Designing a minibinder against a mycobacterial flavin-dependent oxidoreductase

An exposed β-strand beside a helical surface poses two chemical problems at once: a binder must satisfy the strand's backbone hydrogen bonds while fitting side chains against the neighboring helices. Such a site was addressed here on an LLM class flavin-dependent oxidoreductase from Mycobacterium sp., using a 66-residue minibinder. Nothing was measured in a laboratory; every structure and outcome was computed.

Target sequence: LKDEYDAIGVPFTKRGRIADECLEAMFELWHSDSPSFDGEFVKFNDIAFGPKPISKPHPTVWMGGDADAVLRRAARFGDGWAPWLTKPDELPAKMDYLRSQPGFDDRPFSLFYSLAVLSIGQEHAIIDDPNAQFGQTAQQVIDSCNMLAERGVTDTWVSPPALDGLDAYLDHMQWVAEEIIPKVG

Starting binder: MKTIIQIGNYFFELDDEDSVKEFIDPETGDKVKIIQKPYGKVSLIIIEREKDGEIKTDILLYLKKN

Here is the predicted structure of the unmutated complex.
């Protein structure tokens, strides 16, 4: 039964009723002193489950995908949402829908949005490979991040350009942290 | 401090220090290694998946505004 707790490392994707039921069962296991669950796919009755999560009532959970069911799942169980196909202009309406769902309690909530391939390189000296996918200028990236923040985005992840070796990736990360992040906001 | 993030089909804990975490993907049996190197509000995240002796690597920059 402790094996259900180990599922934190297991990918959850939008898989309809099975995914919903697994999440419901996990929340029952995390929060009940005598967990019981009688679902179509998951069943247990009055079991001992522990140890409970260390942080908050449970680990932070973020949901990926764009279906209304994913948004309802994020509202009920999640601490964040990561769209895959929703356009930035659609984000405010999707978040209104999410915040209106049963189970959403005005808790801190993250909105993750992946930028397209973020090849911040025109002003970064180590990106001088003629075969590199050309990226945006620093100002274009700053403008994109600010546009997303204006629409409620709290976190972003991006693919860096293809670089030669770990040191180049670390230097690029440091450049982003020092030249882009302070100007977003 | 413990935040679990989803990137693709991976759920993992976001760390505020350099870290390496390894596990076996229970759906595929593939060996997965997640390397994190934070710097300020940016983290370099390297995901290595080993399948049948071949390693595929995904490299991401995670940007947290607050």
């Amino acid at each position: 039964l402790k094996d259900e707790y180990d599922a934190i490392g297991v990918p959850f994707t939008k898989r309809g009723r099975i995914a919903d039921e697994c999440l419901e069962a996990m929340f029952e296991l995390w929060h009940s002193d005598s967990p019981s669950f009688d679902g179509e796919f998951v069943k247990f009755n009055d079991i001992a489950f522990g140890p409970k999560p260390i942080s908050k009532p449970h680990p932070t959970v973020w949901m990926g995908g764009d279906a209304d069911a994913v948004l309802r799942r994020a509202a009920r169980f999640g601490d964040g949402w990561a769209p895959w196909l929703t356009k930035p202009d659609e984000l405010p309406a999707k978040m209104d829908y999410l915040r209106s769902q049963p189970g959403f309690d005005d808790r801190p909530f993250s909105l993750f949005y992946s930028l397209a391939v973020l090849s911040i390189g025109q002003e970064h000296a180590i990106i001088d490979d003629p075969n590199a996918q050309f990226g945006q200028t620093a100002q274009q990236v700053i403008d994109s991040c600010n546009m997303l923040a204006e629409r409620g985005v709290t976190d972003t992840w991006v693919s860096p350009p293809a670089l030669d070796g770990l040191d180049a990736y670390l230097d690029h990360m440091q450049w982003v942290a020092e030249e882009i992040i302070p100007k977003v906001g | 401090m413990k935040t679990i993030i989803q990137i693709g089909n991976y759920f993992f804990e976001l760390d505020d220090e350099d870290s390496v975490k390894e596990f076996i993907d229970p759906e595929t049996g593939d060996k997965v290694k997640i390397i994190q190197k934070p710097y300020g509000k940016v983290s370099l995240i390297i995901i290595e998946r080993e399948k049948d002796g071949e390693i595929k690597t995904d490299i991401l920059l995670y940007l947290k505004k607050n």

The binder's fifth strand initially paired with the target's backbone at T154, T156 and V158, while its third and fourth strands faced the target's helical residues from L166 to I181. All substitutions were in the binder. Each variant was compared with the reference, meaning the best design so far.

1. L44F with L61I brought a large decline in predicted affinity. In the reference, binder L44 on strand 4 lay against target Y169, L170 and M173, while binder L61 paired with target V158 and touched P160 and M173. The variant had no reliable placement, so neither the added ring nor the shifted branch could be singled out.

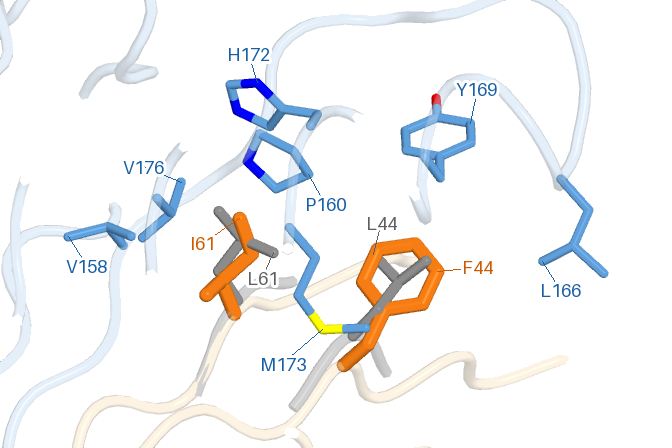
Binder L44F and L61I near target V158, P160, Y169 and M173, with old side chains gray, new ones orange and target residues blue. These views use one predicted model apiece and draw its polar contacts as dashes; some don't hold up in repeat predictions, and the text doesn't count them.

2. With L44Y, predicted binding was greatly diminished. Leucine had fitted against target Y169, L170 and M173, whereas tyrosine yielded no dependable complex. A rigid ring tipped with a hydroxyl probably suited this nonpolar patch poorly.

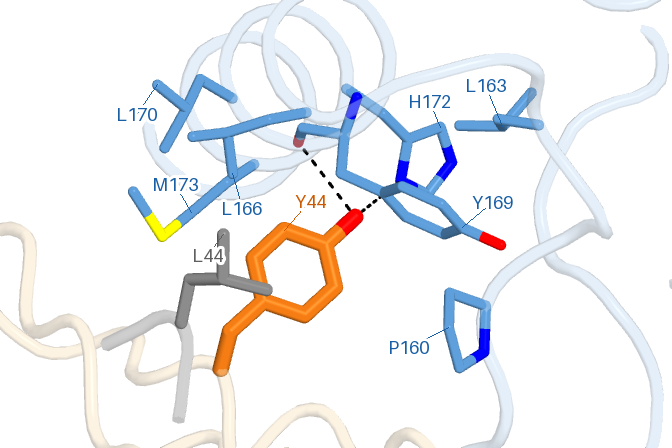
Binder L44Y with target Y169, L170 and M173.

3. For L44S with N66T, the computed verdict was severe impairment, and the binder's position became uncertain. Terminal N66 had only grazed target T154. The likelier cause was serine, too small and polar to replace leucine's packing, although it was not tested alone.

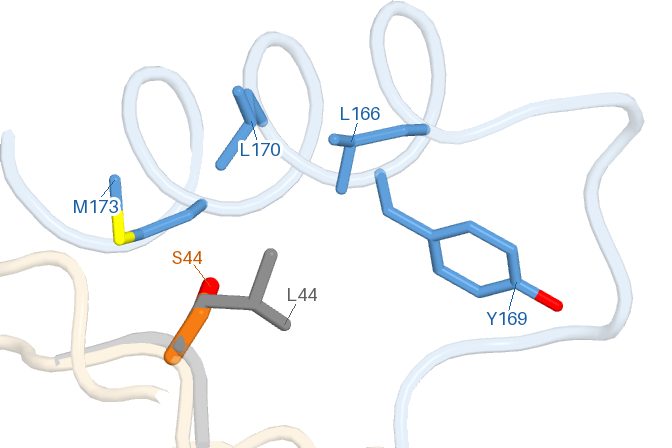
Binder L44S with target L166, Y169, L170 and M173.

4. When L61M, L63K and K65Y were introduced, modelled binding weakened sharply. All three positions had hydrogen-bonded to the target's backbone, and binder L63 had also rested on target T156 and I181. A charge there could have been costly, but without a credible structure the three effects were inseparable.

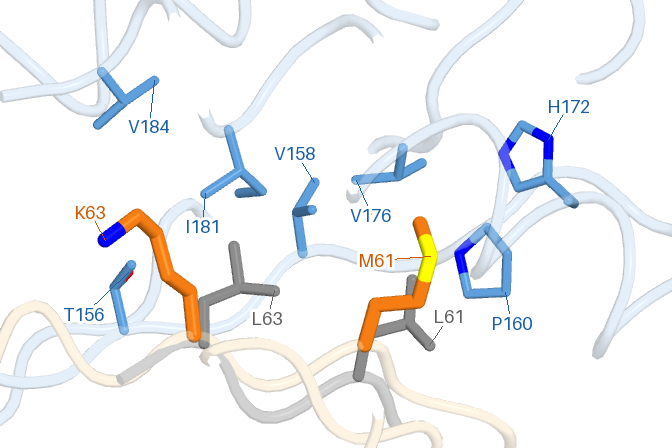
Binder L61M and L63K with target T156, V158, P160 and I181.

5. F11Y, F23H and L44A together were predicted to reduce affinity. Binder F11 had contacted target P11 and F12 from a loop, while binder F23 had no lasting contact. No trustworthy arrangement emerged. Alanine would have removed most of leucine's nonpolar surface, though the other substitutions may have contributed.

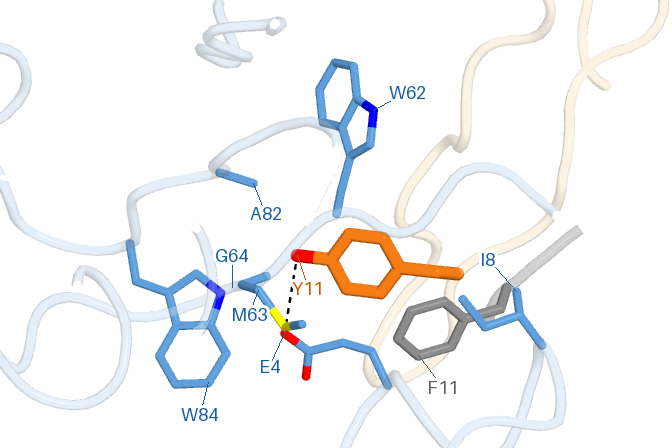
Binder F11Y with target I8, W62 and W84.

6. K64Q produced no real departure from the reference in predicted affinity. This strand 5 lysine had brushed target T154 and D155; glutamine did likewise and also skimmed I181. The positive charge apparently mattered little, despite the nearby aspartate.

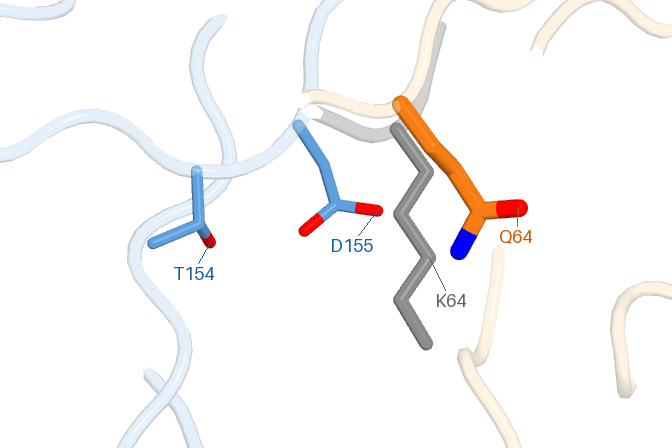
Binder K64Q with target T154 and D155.

7. With P26A, L63A and K64R, computed binding was diminished. Position 26 stayed clear of the target, and position 64 remained peripheral. Binder A63 kept its backbone bond to target T156 but lost the packing on T156 and I181, and binder K65 lost target V184. This suggested that strand pairing needed side-chain support.

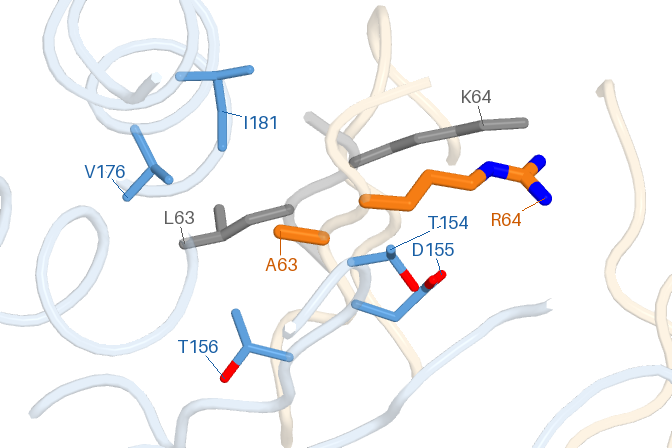
Binder L63A and K64R with target T154, D155, T156 and I181.

8. Q6R with L44K was expected to impair binding severely. Binder Q6, in a loop, had lightly touched target G64, W84 and W157. The variant could not be placed reliably, plausibly because lysine brought a charge to the nonpolar patch that L44 had covered.

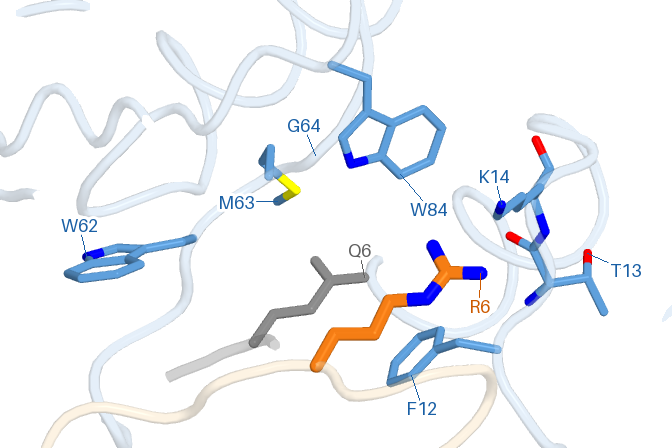
Binder Q6R with target F12, W62, G64 and W84.

9. When Y39D, Y62F and L63V were introduced, predicted binding became much weaker. Binder Y39 had lain along target M173, Q174 and A177 and hydrogen-bonded to E178, while binder Y62 had bonded to target D155. The substitutions put an acid in place of one ring, removed the other's hydroxyl and shortened residue 63. No convincing complex showed which mattered most.

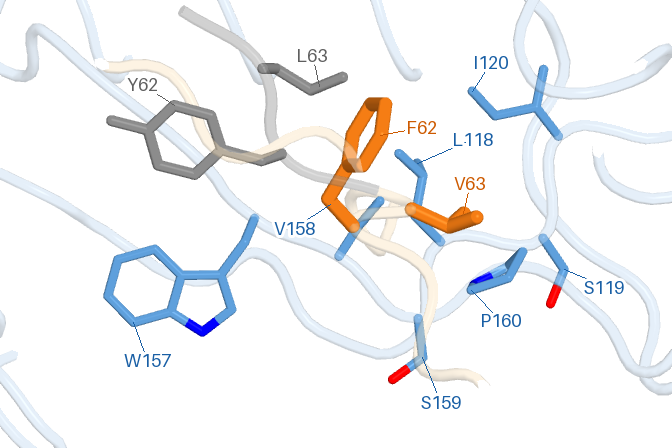
Binder L63V and Y62F, laid onto the earlier design's pose, with target W157, V158 and P160.

10. K37R with Y39F was affinity-neutral in the prediction. On strand 3, binder R37 kept target L170 but lost L166. Binder F39 gave up the hydrogen bond to target E178 while retaining M173, Q174 and A177, suggesting that the ring mattered more than its hydroxyl.

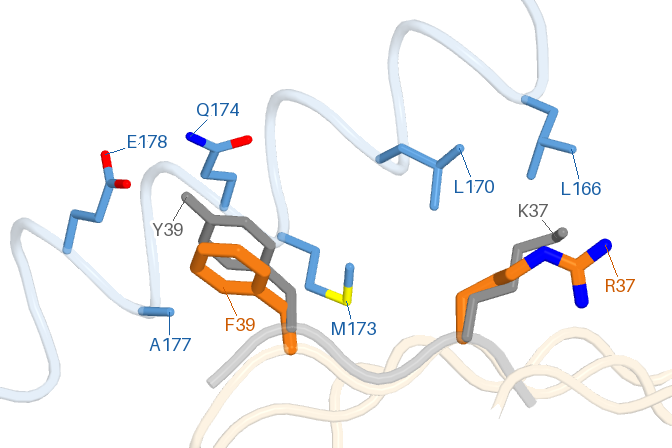
Binder K37R and Y39F with target L166, L170, M173, A177 and E178.

11. I4N, L44R and K64Y caused a steep decline in computed affinity and left the binding geometry unresolved. Binder I4, on strand 1, had contacted target I8, P59 and T60. Two hydrophobic contacts thus received polar or charged replacements, and either, or the new ring at 64, could have been responsible.

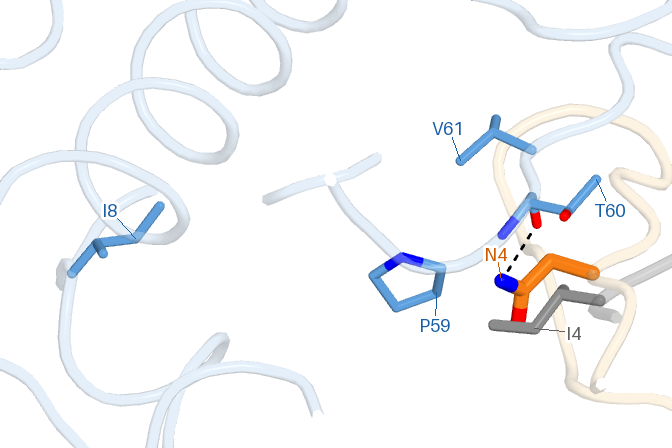
Binder I4N with target I8, P59 and T60.

12. With K21E, L60F and L63I, predicted binding was preserved. Position 21 made no steady contact. Binder F60 kept target W157 and added A116, while binder I63 retained its backbone bond and packing and added target V158. These extra contacts brought no net benefit, so the combination was not kept.

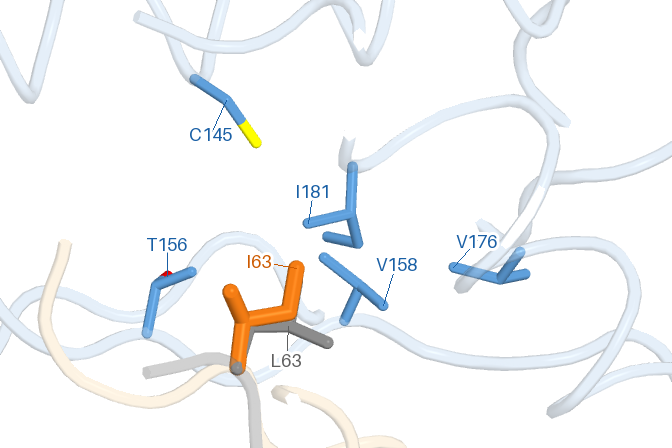
Binder L63I with target T156, V158 and I181.

13. For L44F alone, the modelled verdict was severe impairment. Leucine's contacts with target Y169, L170 and M173 gave way to an uncertain placement. This substitution was therefore enough to explain the first variant's loss. Since phenylalanine is also nonpolar, the patch apparently demanded leucine's size and shape as well.

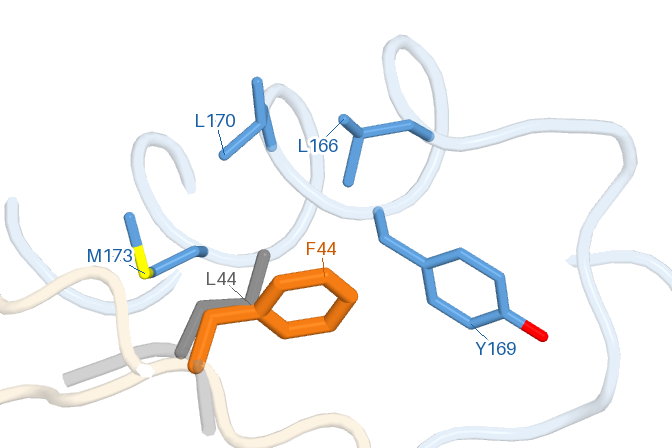
Binder L44F with target L166, Y169, L170 and M173.

14. When L60F was introduced alone, predicted binding improved, and this variant became the reference. Both side chains reached from strand 5 to target W157, so the contacts did not explain the gain, though an aromatic ring may have fitted the indole better. In variant 12, K21E or L63I had presumably offset the benefit.

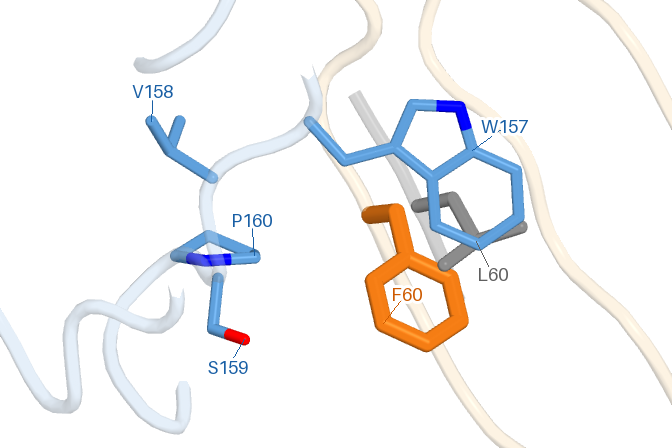
Binder L60F with target W157, V158, S159 and P160.

15. T3I with K37Y was predicted to enhance affinity, and both were carried forward. Binder Y37 kept lysine's partners, target L166 and L170, perhaps offering them a broader, uncharged surface. Position 3 lost target W62, which binder I4 picked up; binder E13 gained a hydrogen bond to target T60, and binder I7 lost target W157. Neither substitution could take sole credit.

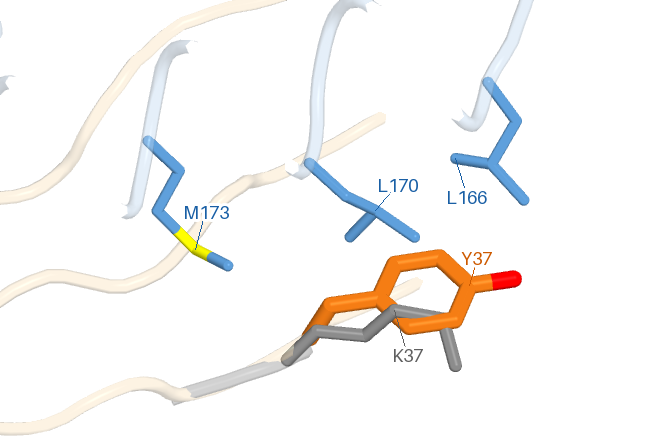
Binder K37Y with target L166, L170 and M173.

16. N9Q with Y37H brought a decline in predicted affinity. Loop position 9 lost its slight contact with target P11, and binder H37 reached target L170 but no longer L166. The smaller, more polar ring may have covered the leucines less well, although arginine had lost the same contact without evident cost.

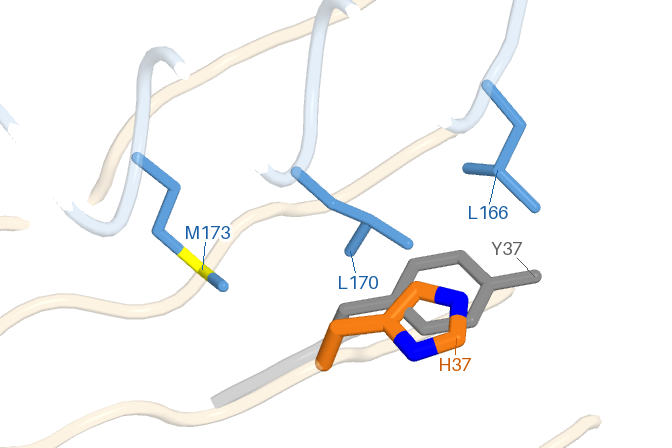
Binder Y37H with target L166, L170 and M173.

17. With Q6I, computed binding was diminished. Glutamine had skimmed target A82, W84 and W157, whereas isoleucine held no consistent contact. Such faint contacts hardly explained the loss; a β-branched residue may have altered the loop.

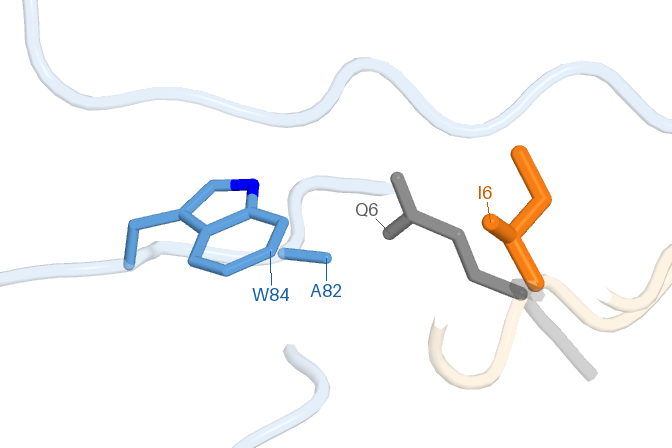
Binder Q6I with target A82 and W84.

18. For I7F, Y10F and K65I, the predicted verdict was improvement, and all three were kept. Neither new phenylalanine engaged the target steadily. Binder I65 retained the backbone bond to target T154 and extended its packing from V184 to C145, A149, V153, T154 and T156, a largely nonpolar pocket suited to isoleucine. The binder also shifted: its I3, Y37 and V42 gained target W62, M173 and V176, respectively, while the new contacts of its I4 and E13 disappeared. K65I was the likeliest contributor, but was never isolated.

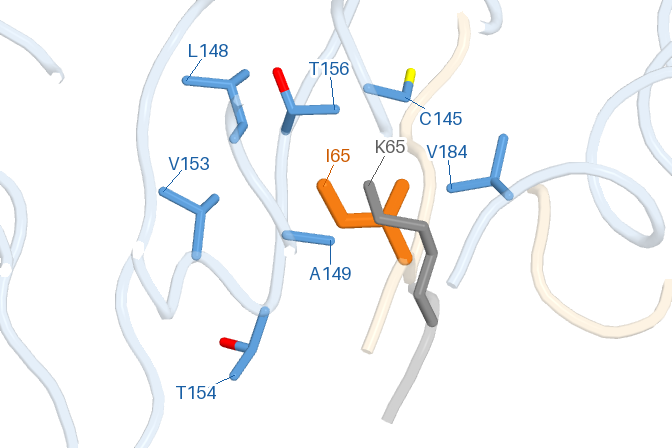
Binder K65I with target C145, A149, V153, T154, T156 and V184.

This last reference was the best design overall. It carried T3I, I7F, Y10F, K37Y, L60F and K65I, had a confidently modelled interface, and was predicted to bind far better than the start.

Final binder: MKIIIQFGNFFFELDDEDSVKEFIDPETGDKVKIIQYPYGKVSLIIIEREKDGEIKTDIFLYLKIN

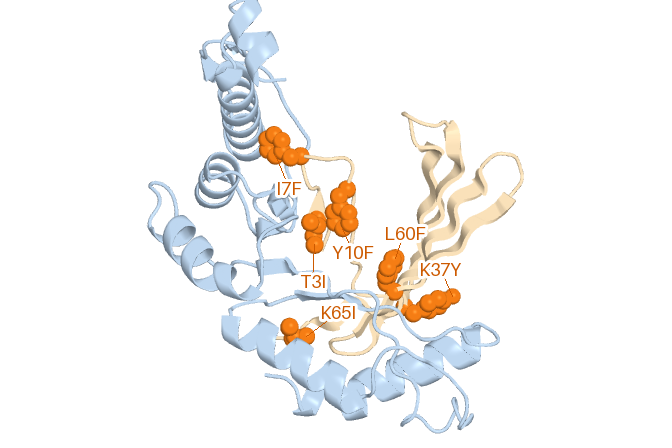
The final complex, with the target pale blue, the binder pale orange and side chains that differ from the start as orange spheres.

The predictions favored a paired strand supported by well-fitted hydrophobic side chains. Binder positions 61, 63 and 65 supplied backbone bonds to target V158, T156 and T154, with leucine at 61, leucine or possibly isoleucine at 63, and isoleucine at 65. Between and beside them, binder F60 met target W157 and binder Y62 bonded to target D155. Along the helical surface, the favored arrangement was leucine at 44, valine at 42, an aromatic ring at 39 and, less certainly, tyrosine at 37.

Above all, the predictions argued against replacing binder L44: aromatic residues failed on their own, and every variant with a small or charged residue there also lost ground. Short or charged side chains at 63, histidine at 37 and aspartate at 39 appeared only in losing combinations, while isoleucine at 6 was unfavorable by itself. The charge at 64 and the hydroxyl at 39 appeared dispensable.